# Designing a minibinder against a bacterial DUF4440 domain-containing protein

The target is a bacterial DUF4440 domain-containing protein with this sequence: MKKLLMVLLMLFITSSALYSQDDSDLKTKFNAMNKEFAQLMMADDFHGMIKWYADDIISMPSYQPMLRGIDELKKADEMHKQSGVKTTAFTLETTDVIDAGSYAIEIGTYTITMQIPGMDMPWTDNGKYMNVWESQDDGSYKMKVDTWNTDNNPWADMNKEEDHEKPVEKLETEDKK

The starting minibinder has this sequence: SKEMRKELKQFLRFLKFLKKNLKNSDVSEKTNQTFSQVDSVASAIEKYLDDDDDDDDDEIAILLALARFVFQSFIFI

Computed backbone of the complex, before any changes:
């Protein structure tokens, strides 16, 4: 009875320690990768970012059609470059990692600042993302699926404009009937 | 407001710049859809600004929201 209990305690302790260490290591790894990715994004260096992408990547951006494969990502990068928009600040922070063996699911938050040509004020945004990373034979990861979406409603100023106090205009329109 | 009208004019310049640049690129489904959206919003803003009426903050807010919505097609993460 004592021997069996000691073996069960050892198995439990070993399992708990291994699980805890793996999550911490992956989160640290993805946050280091995030710093490099952010620098490449601010430099408009799509060629430098290609190493992160699986050849058959599926990208699901907000308010846009799905993109499949490197060639479609390249066209999206070309549109971004042609816009003249510059990313002047970009942060990614991994908040959760799900280790699924051959895949790792990374969940995080982003902040971004962009300078739009001809505009006085920079545009800013924040939101969240989920990445599915595929483990490679050399222990590196390639992005197999991504999706991201803003926390911000692009129509938010219309809600503020609802307080124009124009109920009188609505009444006047009805009265003129 | 005057500040919102200034922002709207700046967005119109940006949308016109995009329209010119998108015409010079290879044709694709995404490029065609984005071009149509840029063209439609830029035309609506031009029509509003050509009317010398006093500012209508409700209409300016709608146009700004449309401009910002079209801009999201250029966010790359």
């Amino acid at each position: 009875m004592k021997k069996l209990l000691m073996v069960l305690l050892m198995l439990f302790i070993t399992s708990s320690a291994l699980y805890s260490q793996d999550d911490s290591d992956l989160k640290t790894k993805f946050n280091a990768m995030n710093k490099e990715f952010a620098q490449l994004m601010m430099a408009d260096d799509f060629h430098g970012m290609i190493k992160w992408y699986a050849d058959d990547i599926i990208s699901m951006p907000s308010y846009q059609p799905m993109l499949r494969g490197i060639d479609e990502l390249k066209k999206a990068d070309e549109m971004h470059k042609q816009s003249g928009v510059k990313t002047t600040a970009f942060t990614l922070e991994t908040t959760d990692v799900i280790d699924a063996g051959s895949y790792a699911i990374e969940i995080g938050t982003y902040t971004i600042t962009m300078q739009i040509p001809g505009m006085d004020m920079p545009w800013t945004d924040n939101g969240k993302y989920m990445n599915v990373w595929e483990s490679q034979d050399d222990g590196s990861y390639k992005m197999k699926v991504d999706t991201w979406n803003t926390d911000n409603n692009p129509w938010a100023d219309m809600n503020k404009e609802e307080d124009h106090e124009k109920p009188v205009e609505k009444l006047e329109t009805e009265d003129k009937k | 407001s005057k500040e919102m009208r200034k922002e709207l004019k700046q967005f119109l310049r940006f949308l016109k710049f995009l329209k010119k640049n998108l015409k010079n690129s290879d044709v694709s489904e995404k490029t065609n859809q984005t071009f149509s959206q840029v063209d439609s919003v830029a035309s609506a803003i031009e029509k509003y600004l050509d009317d010398d009426d006093d500012d209508d903050d409700d209409e300016i807010a709608i146009l700004l929201a449309l401009a910002r919505f079209v801009f999201q097609s250029f966010i790359f993460i």

All structures and effects on binding described here are computed, not measured, and reflect how a structure prediction model judges the interface.

1. Q33Y is predicted to improve binding. Gln33, in the binder's second helix, only grazes target Pro65, whereas tyrosine lies against target Tyr63, Gln64 and Pro65 and hydrogen-bonds to the Tyr63 backbone. A broad ring with a polar tip plausibly suits this loop because it can both cover the surface and bond to it. The binder also shifts, with its Gln72 gaining a hydrogen bond to target Asp125, so the benefit may not be entirely local. This candidate becomes the parent sequence, the best design so far and the base for further mutations.

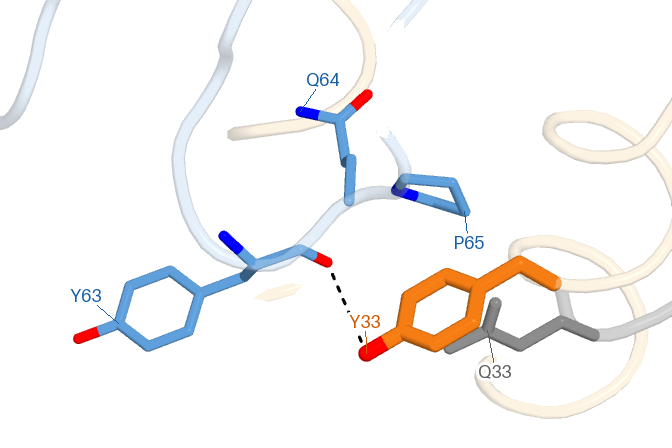
Q33Y beside target Tyr63, Gln64 and Pro65, with the old side chain in gray, the new one in orange and target residues in blue. The close-ups each come from a single predicted structure, whose polar contacts are dashed; some don't hold up in repeat predictions, and the text doesn't count them.

2. K30R/F74D is expected to reduce affinity sharply. In the parent, binder Lys30 in the second helix hydrogen-bonds to target Gln64 and rests against Leu67, Ala76 and Met79. Binder Phe74, in the third helix, nestles among target Met79, His80, Ser83, Val85 and Met114. The candidate cannot be placed reliably on the target, so there are no new contacts to inspect. Putting a charged aspartate into that partly hydrophobic site is a likely cause, although the arginine may contribute. The parent sequence stays.

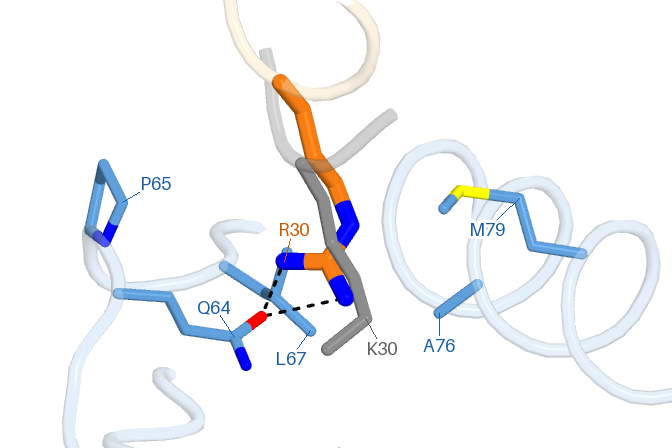
K30R with target Gln64, Pro65, Leu67, Ala76 and Met79.

3. Q10N/F69W is predicted to be harmful. Gln10, in the binder's first helix, touches target Met119 and hydrogen-bonds to Asp120; the shorter asparagine keeps only the Met119 contact. In the third helix, binder Phe69 meets target Tyr63 and Pro154, but the bulkier tryptophan retains only Tyr63. Either loss could matter, and neither mutation is kept.

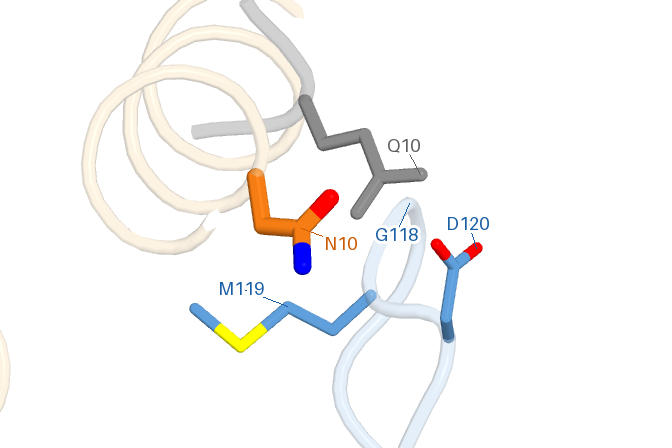
Q10N beside target Gly118, Met119 and Asp120.

4. M4K/S73M is expected to enhance affinity. Binder Ser73, in the third helix, only brushes target Gln64 and Met79, while the longer methionine settles against Gln64. In the first helix, binder Met4 has no consistent partner, and lysine just reaches the acidic target residues Asp157 and Glu161. Binder Arg68 also gains a salt bridge to target Asp157. Closer packing and charge attraction are both reasonable explanations, and the two mutations enter the parent sequence together.

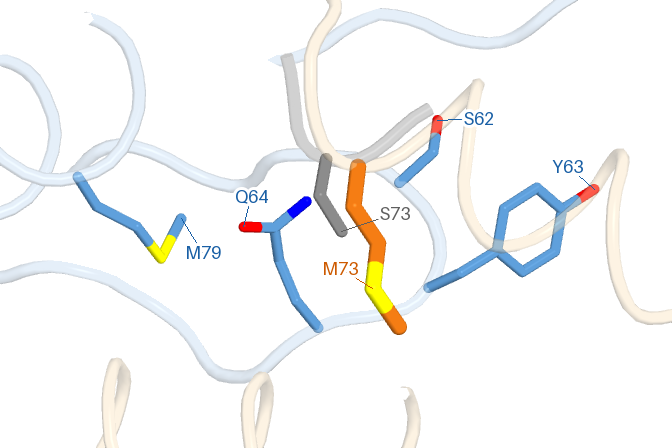
S73M with target Ser62, Tyr63, Gln64 and Met79.

5. Q10E/S25Q is predicted to impair binding. Glutamate at binder position 10 still touches target Met119, but replaces the hydrogen bond to Asp120 with a close approach of two negative charges. In the loop after the binder's first helix, Ser25 scarcely reaches target Gln82, whereas glutamine contacts Met79 and hydrogen-bonds to Gln82 and the Glu78 backbone. Repulsion might outweigh those gains in this parent, but the pair does not isolate a cause. Both mutations are dropped.

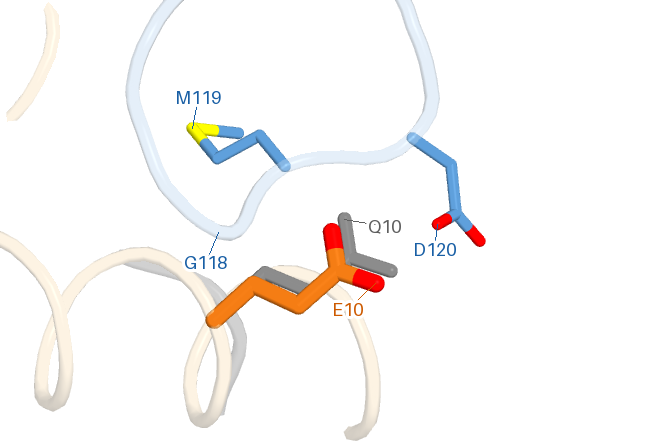
Q10E next to target Gly118, Met119 and Asp120.

6. F71I/I77S is expected to help. Isoleucine at position 71, in the binder's third helix, keeps phenylalanine's contacts with target Ile116 and Trp123 and gives up Met119. At the binder's tip, Ile77 sits among target Phe90, Leu92, Tyr110, Tyr129 and Trp148, while serine lies against His80 instead. Giving up so much hydrophobic contact looks costly, but binder Phe76 now meets target Phe90 and Tyr110. A small final residue may let its neighbor take over this aromatic pocket. Both mutations are carried forward, with their separate effects unknown.

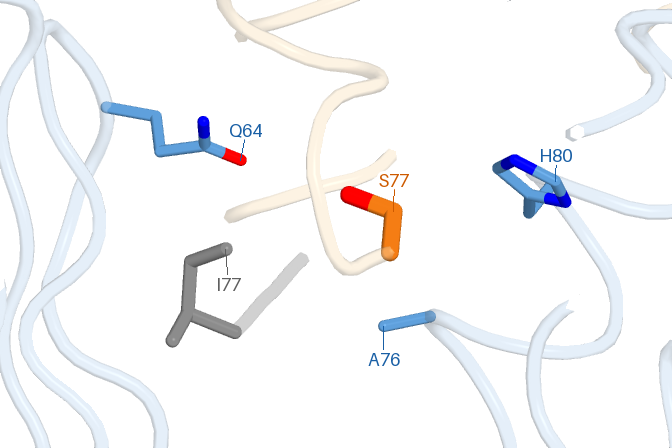
I77S with target Gln64, Ala76 and His80, the old binder laid onto the new pose.

7. F69I/I71V is predicted to be helpful. Both binder side chains shrink yet keep their partners: target Tyr63, Pro154 and Trp155 for position 69, and target Ile116 and Trp123 for position 71. Elsewhere, binder Thr31 gains contact with target Met79, and binder Ile62 with target Met158. Smaller side chains may let the helices seat more comfortably, though the local contacts alone do not explain the gain. This candidate becomes the parent sequence.

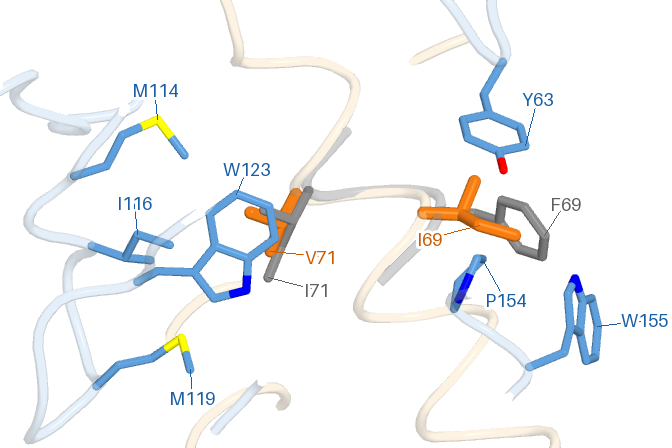
F69I/I71V among target Tyr63, Met114, Ile116, Met119, Trp123, Pro154 and Trp155.

8. L22Q/V71F is expected to hurt. Leu22, in the binder's first helix, leans on target Met79 and Gln82, and glutamine holds neither. Phenylalanine at binder position 71 adds target Val85 and Met114 to the contacts valine makes, so touching more residues does not guarantee a better prediction. The lost leucine packing could be responsible, as could a large ring disturbing the first helix, whose contacts rearrange. The parent is retained.

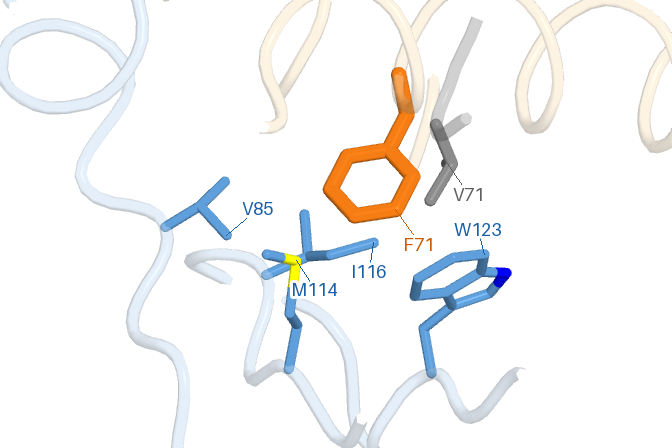
V71F with target Val85, Met114, Ile116 and Trp123.

9. Q10E/S25Q, applied to the current parent, is predicted to be harmless. Binder Glu10 loses the hydrogen bonds to target Asp120 and brings a like charge near it, but stays against both Met119 and Asp120. Binder Gln25 touches target Gln82 without the hydrogen bond that serine now makes. The same pair is unfavorable in candidate 5, which suggests that its effect depends on the surrounding sequence. With no gain, it is not adopted.

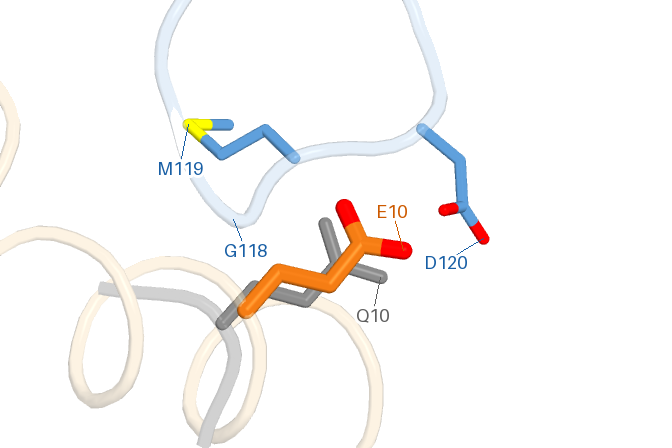
Q10E and the target loop residues Gly118, Met119 and Asp120.

10. N21K/V38A leaves predicted affinity about the same. Position 21, in the binder's first helix, only skims target Gln82 as either asparagine or lysine. Position 38, in the second helix, has no lasting target contact before or after. Both seem peripheral to the interface, and the parent sequence stands.

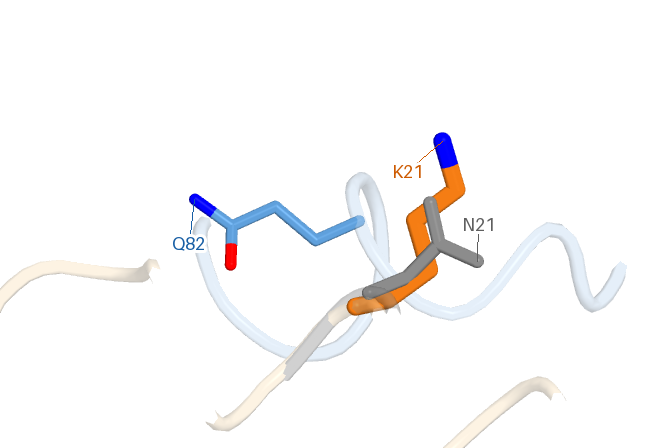
N21K near target Gln82.

11. A61N/A65G is expected to make little difference. In the binder's third helix, Ala61 touches target Asp157 and Met158; asparagine keeps Met158 and adds a backbone hydrogen bond to Trp155. Binder Ala65 rests on target Pro154 and Trp155, which glycine, lacking the methyl group, hardly reaches. The gain and losses may cancel, and neither mutation is kept.

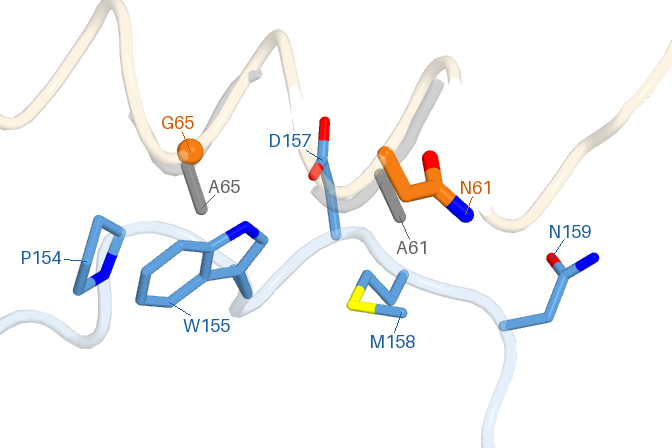
A61N/A65G with target Pro154, Trp155, Asp157, Met158 and Asn159.

12. Q10E/V71I is predicted to be neutral. Binder Glu10 again trades hydrogen bonds for a like charge near target Asp120, while binder Ile71 meets target Ile116 and Trp123 just as valine does. Either branched side chain appears acceptable here, which hints that F69I matters more than I71V in candidate 7, without proving it. The parent is unchanged.

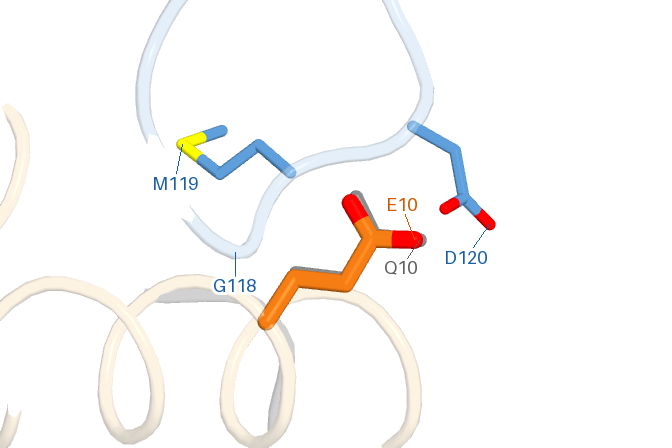
Q10E alongside target Gly118, Met119 and Asp120.

13. With Q10E/F17H, expected affinity holds roughly steady. Binder Glu10 remains against target Met119 and Asp120 without hydrogen-bonding. Phe17, in the binder's first helix, covers target Ser83 and Pro117; histidine keeps the proline contact and hydrogen-bonds to the Ser83 backbone. A more polar ring seems able to stand in at this site, but the candidate is not carried forward.

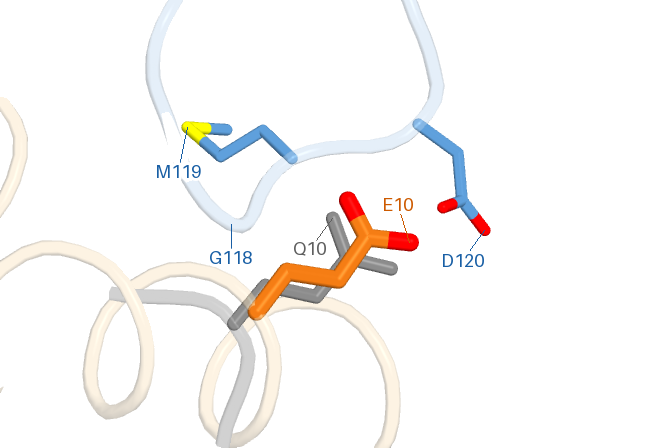
Q10E shown with target Gly118, Met119 and Asp120.

14. Q10E alone is predicted to be harmless. The binder's glutamate keeps contact with target Met119, loses the hydrogen bonds to Asp120 and places its charge near that aspartate. Because the mutation is isolated, it shows that this parent can spare those bonds in the model. Water may compete for them and screen the repulsion. The parent sequence keeps Gln10.

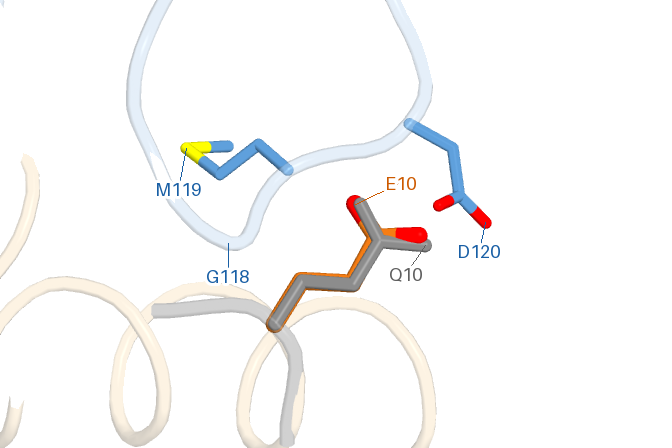
Q10E by Gly118, Met119 and Asp120 of the target.

15. R13V/K30L is expected neither to help nor to hurt. Valine at position 13, in the binder's first helix, still touches target Gly118 but loses arginine's hydrogen bond to its backbone. Binder Leu30 likewise loses the bond to target Gln64 while preserving contact with Leu67, Ala76 and Met79. This suggests that lysine serves here mainly through its hydrocarbon stem, which leucine can mimic. The parent stays.

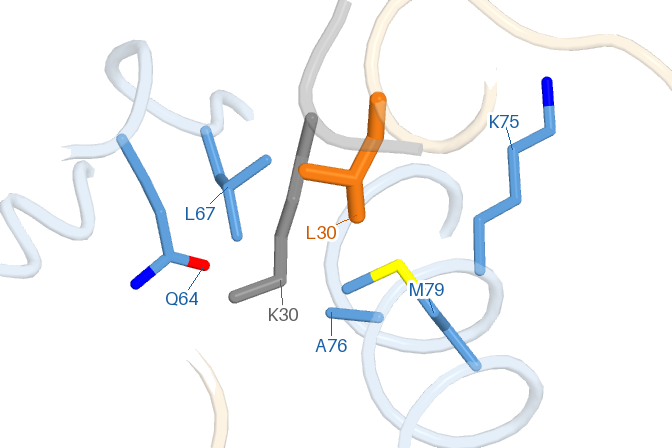
K30L among target Gln64, Leu67, Lys75, Ala76 and Met79.

16. Q10F/M73L is predicted to impair binding. Binder Phe10 touches target Asp120 but loses both the hydrogen bonds and the Met119 contact. Binder Leu73 keeps target Gln64 and adds Tyr63, while binder Leu22 comes away from target Met79 and Gln82. Since glutamate at position 10 sheds the same bonds without a predicted penalty, lost packing or the branched shape of Leu73 is a likelier cause. Neither mutation is kept.

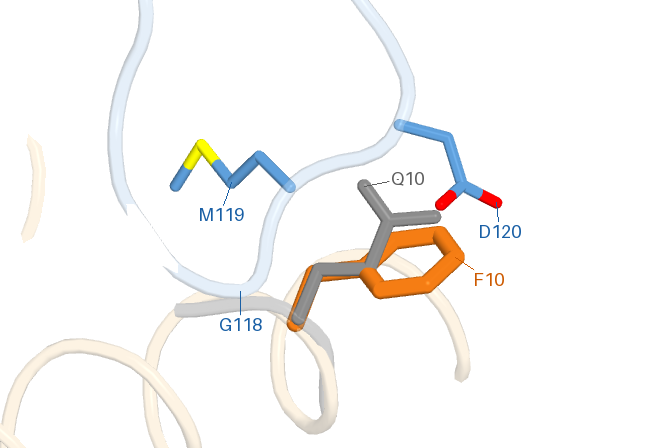
Q10F beside target Gly118, Met119 and Asp120.

The best design overall is candidate 7, which carries M4K/Q33Y/F69I/F71V/S73M/I77S relative to the start. It is predicted to bind far better than the starting design, and its interface is modelled with confidence.

Its sequence is: SKEKRKELKQFLRFLKFLKKNLKNSDVSEKTNYTFSQVDSVASAIEKYLDDDDDDDDDEIAILLALARIVVQMFIFS

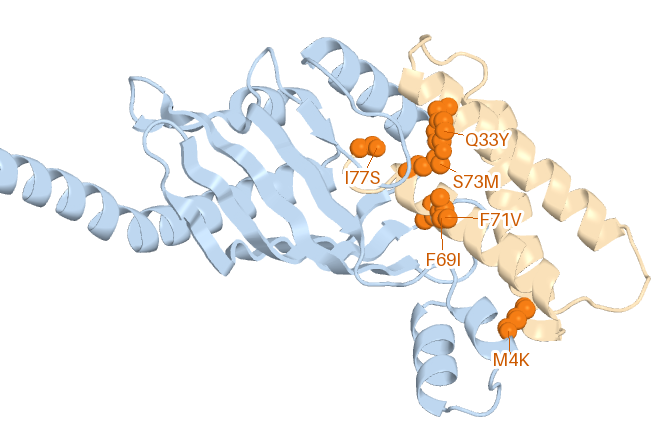
The whole final complex, with the target in pale blue, the binder in pale orange and side chains that differ from the start as orange spheres.

The predictions favor a largely hydrophobic interface built around the binder's third helix and tail. Binder Phe74 lies against target Met79, His80 and Val85, binder Ile75 against target Ile112, Met114 and Trp148, and binder Phe76 in the target pocket of Met41, Phe90, Tyr110 and Trp148. Positions 75 and 76 are never mutated, so their importance is inferred from contacts. Around them, the favored binder residues are isoleucine at 69, valine or isoleucine at 71, methionine at 73 and a small serine at 77, along with Lys4 and Arg68 near target Asp157. The evidence for these substitutions comes from paired mutations. The clearest single gain is binder Tyr33, whose ring covers the target loop from Tyr63 to Pro65.

Elsewhere, the predictions favor preserving packing over any one hydrogen bond. That means glutamine or glutamate at binder position 10 against target Met119, and leucine at 22 and lysine or leucine at 30 against target Met79. The changes to avoid, each seen only with a partner mutation, are above all a charge at binder position 74, and then large rings at 10, 69 or 71 and a polar residue at 22.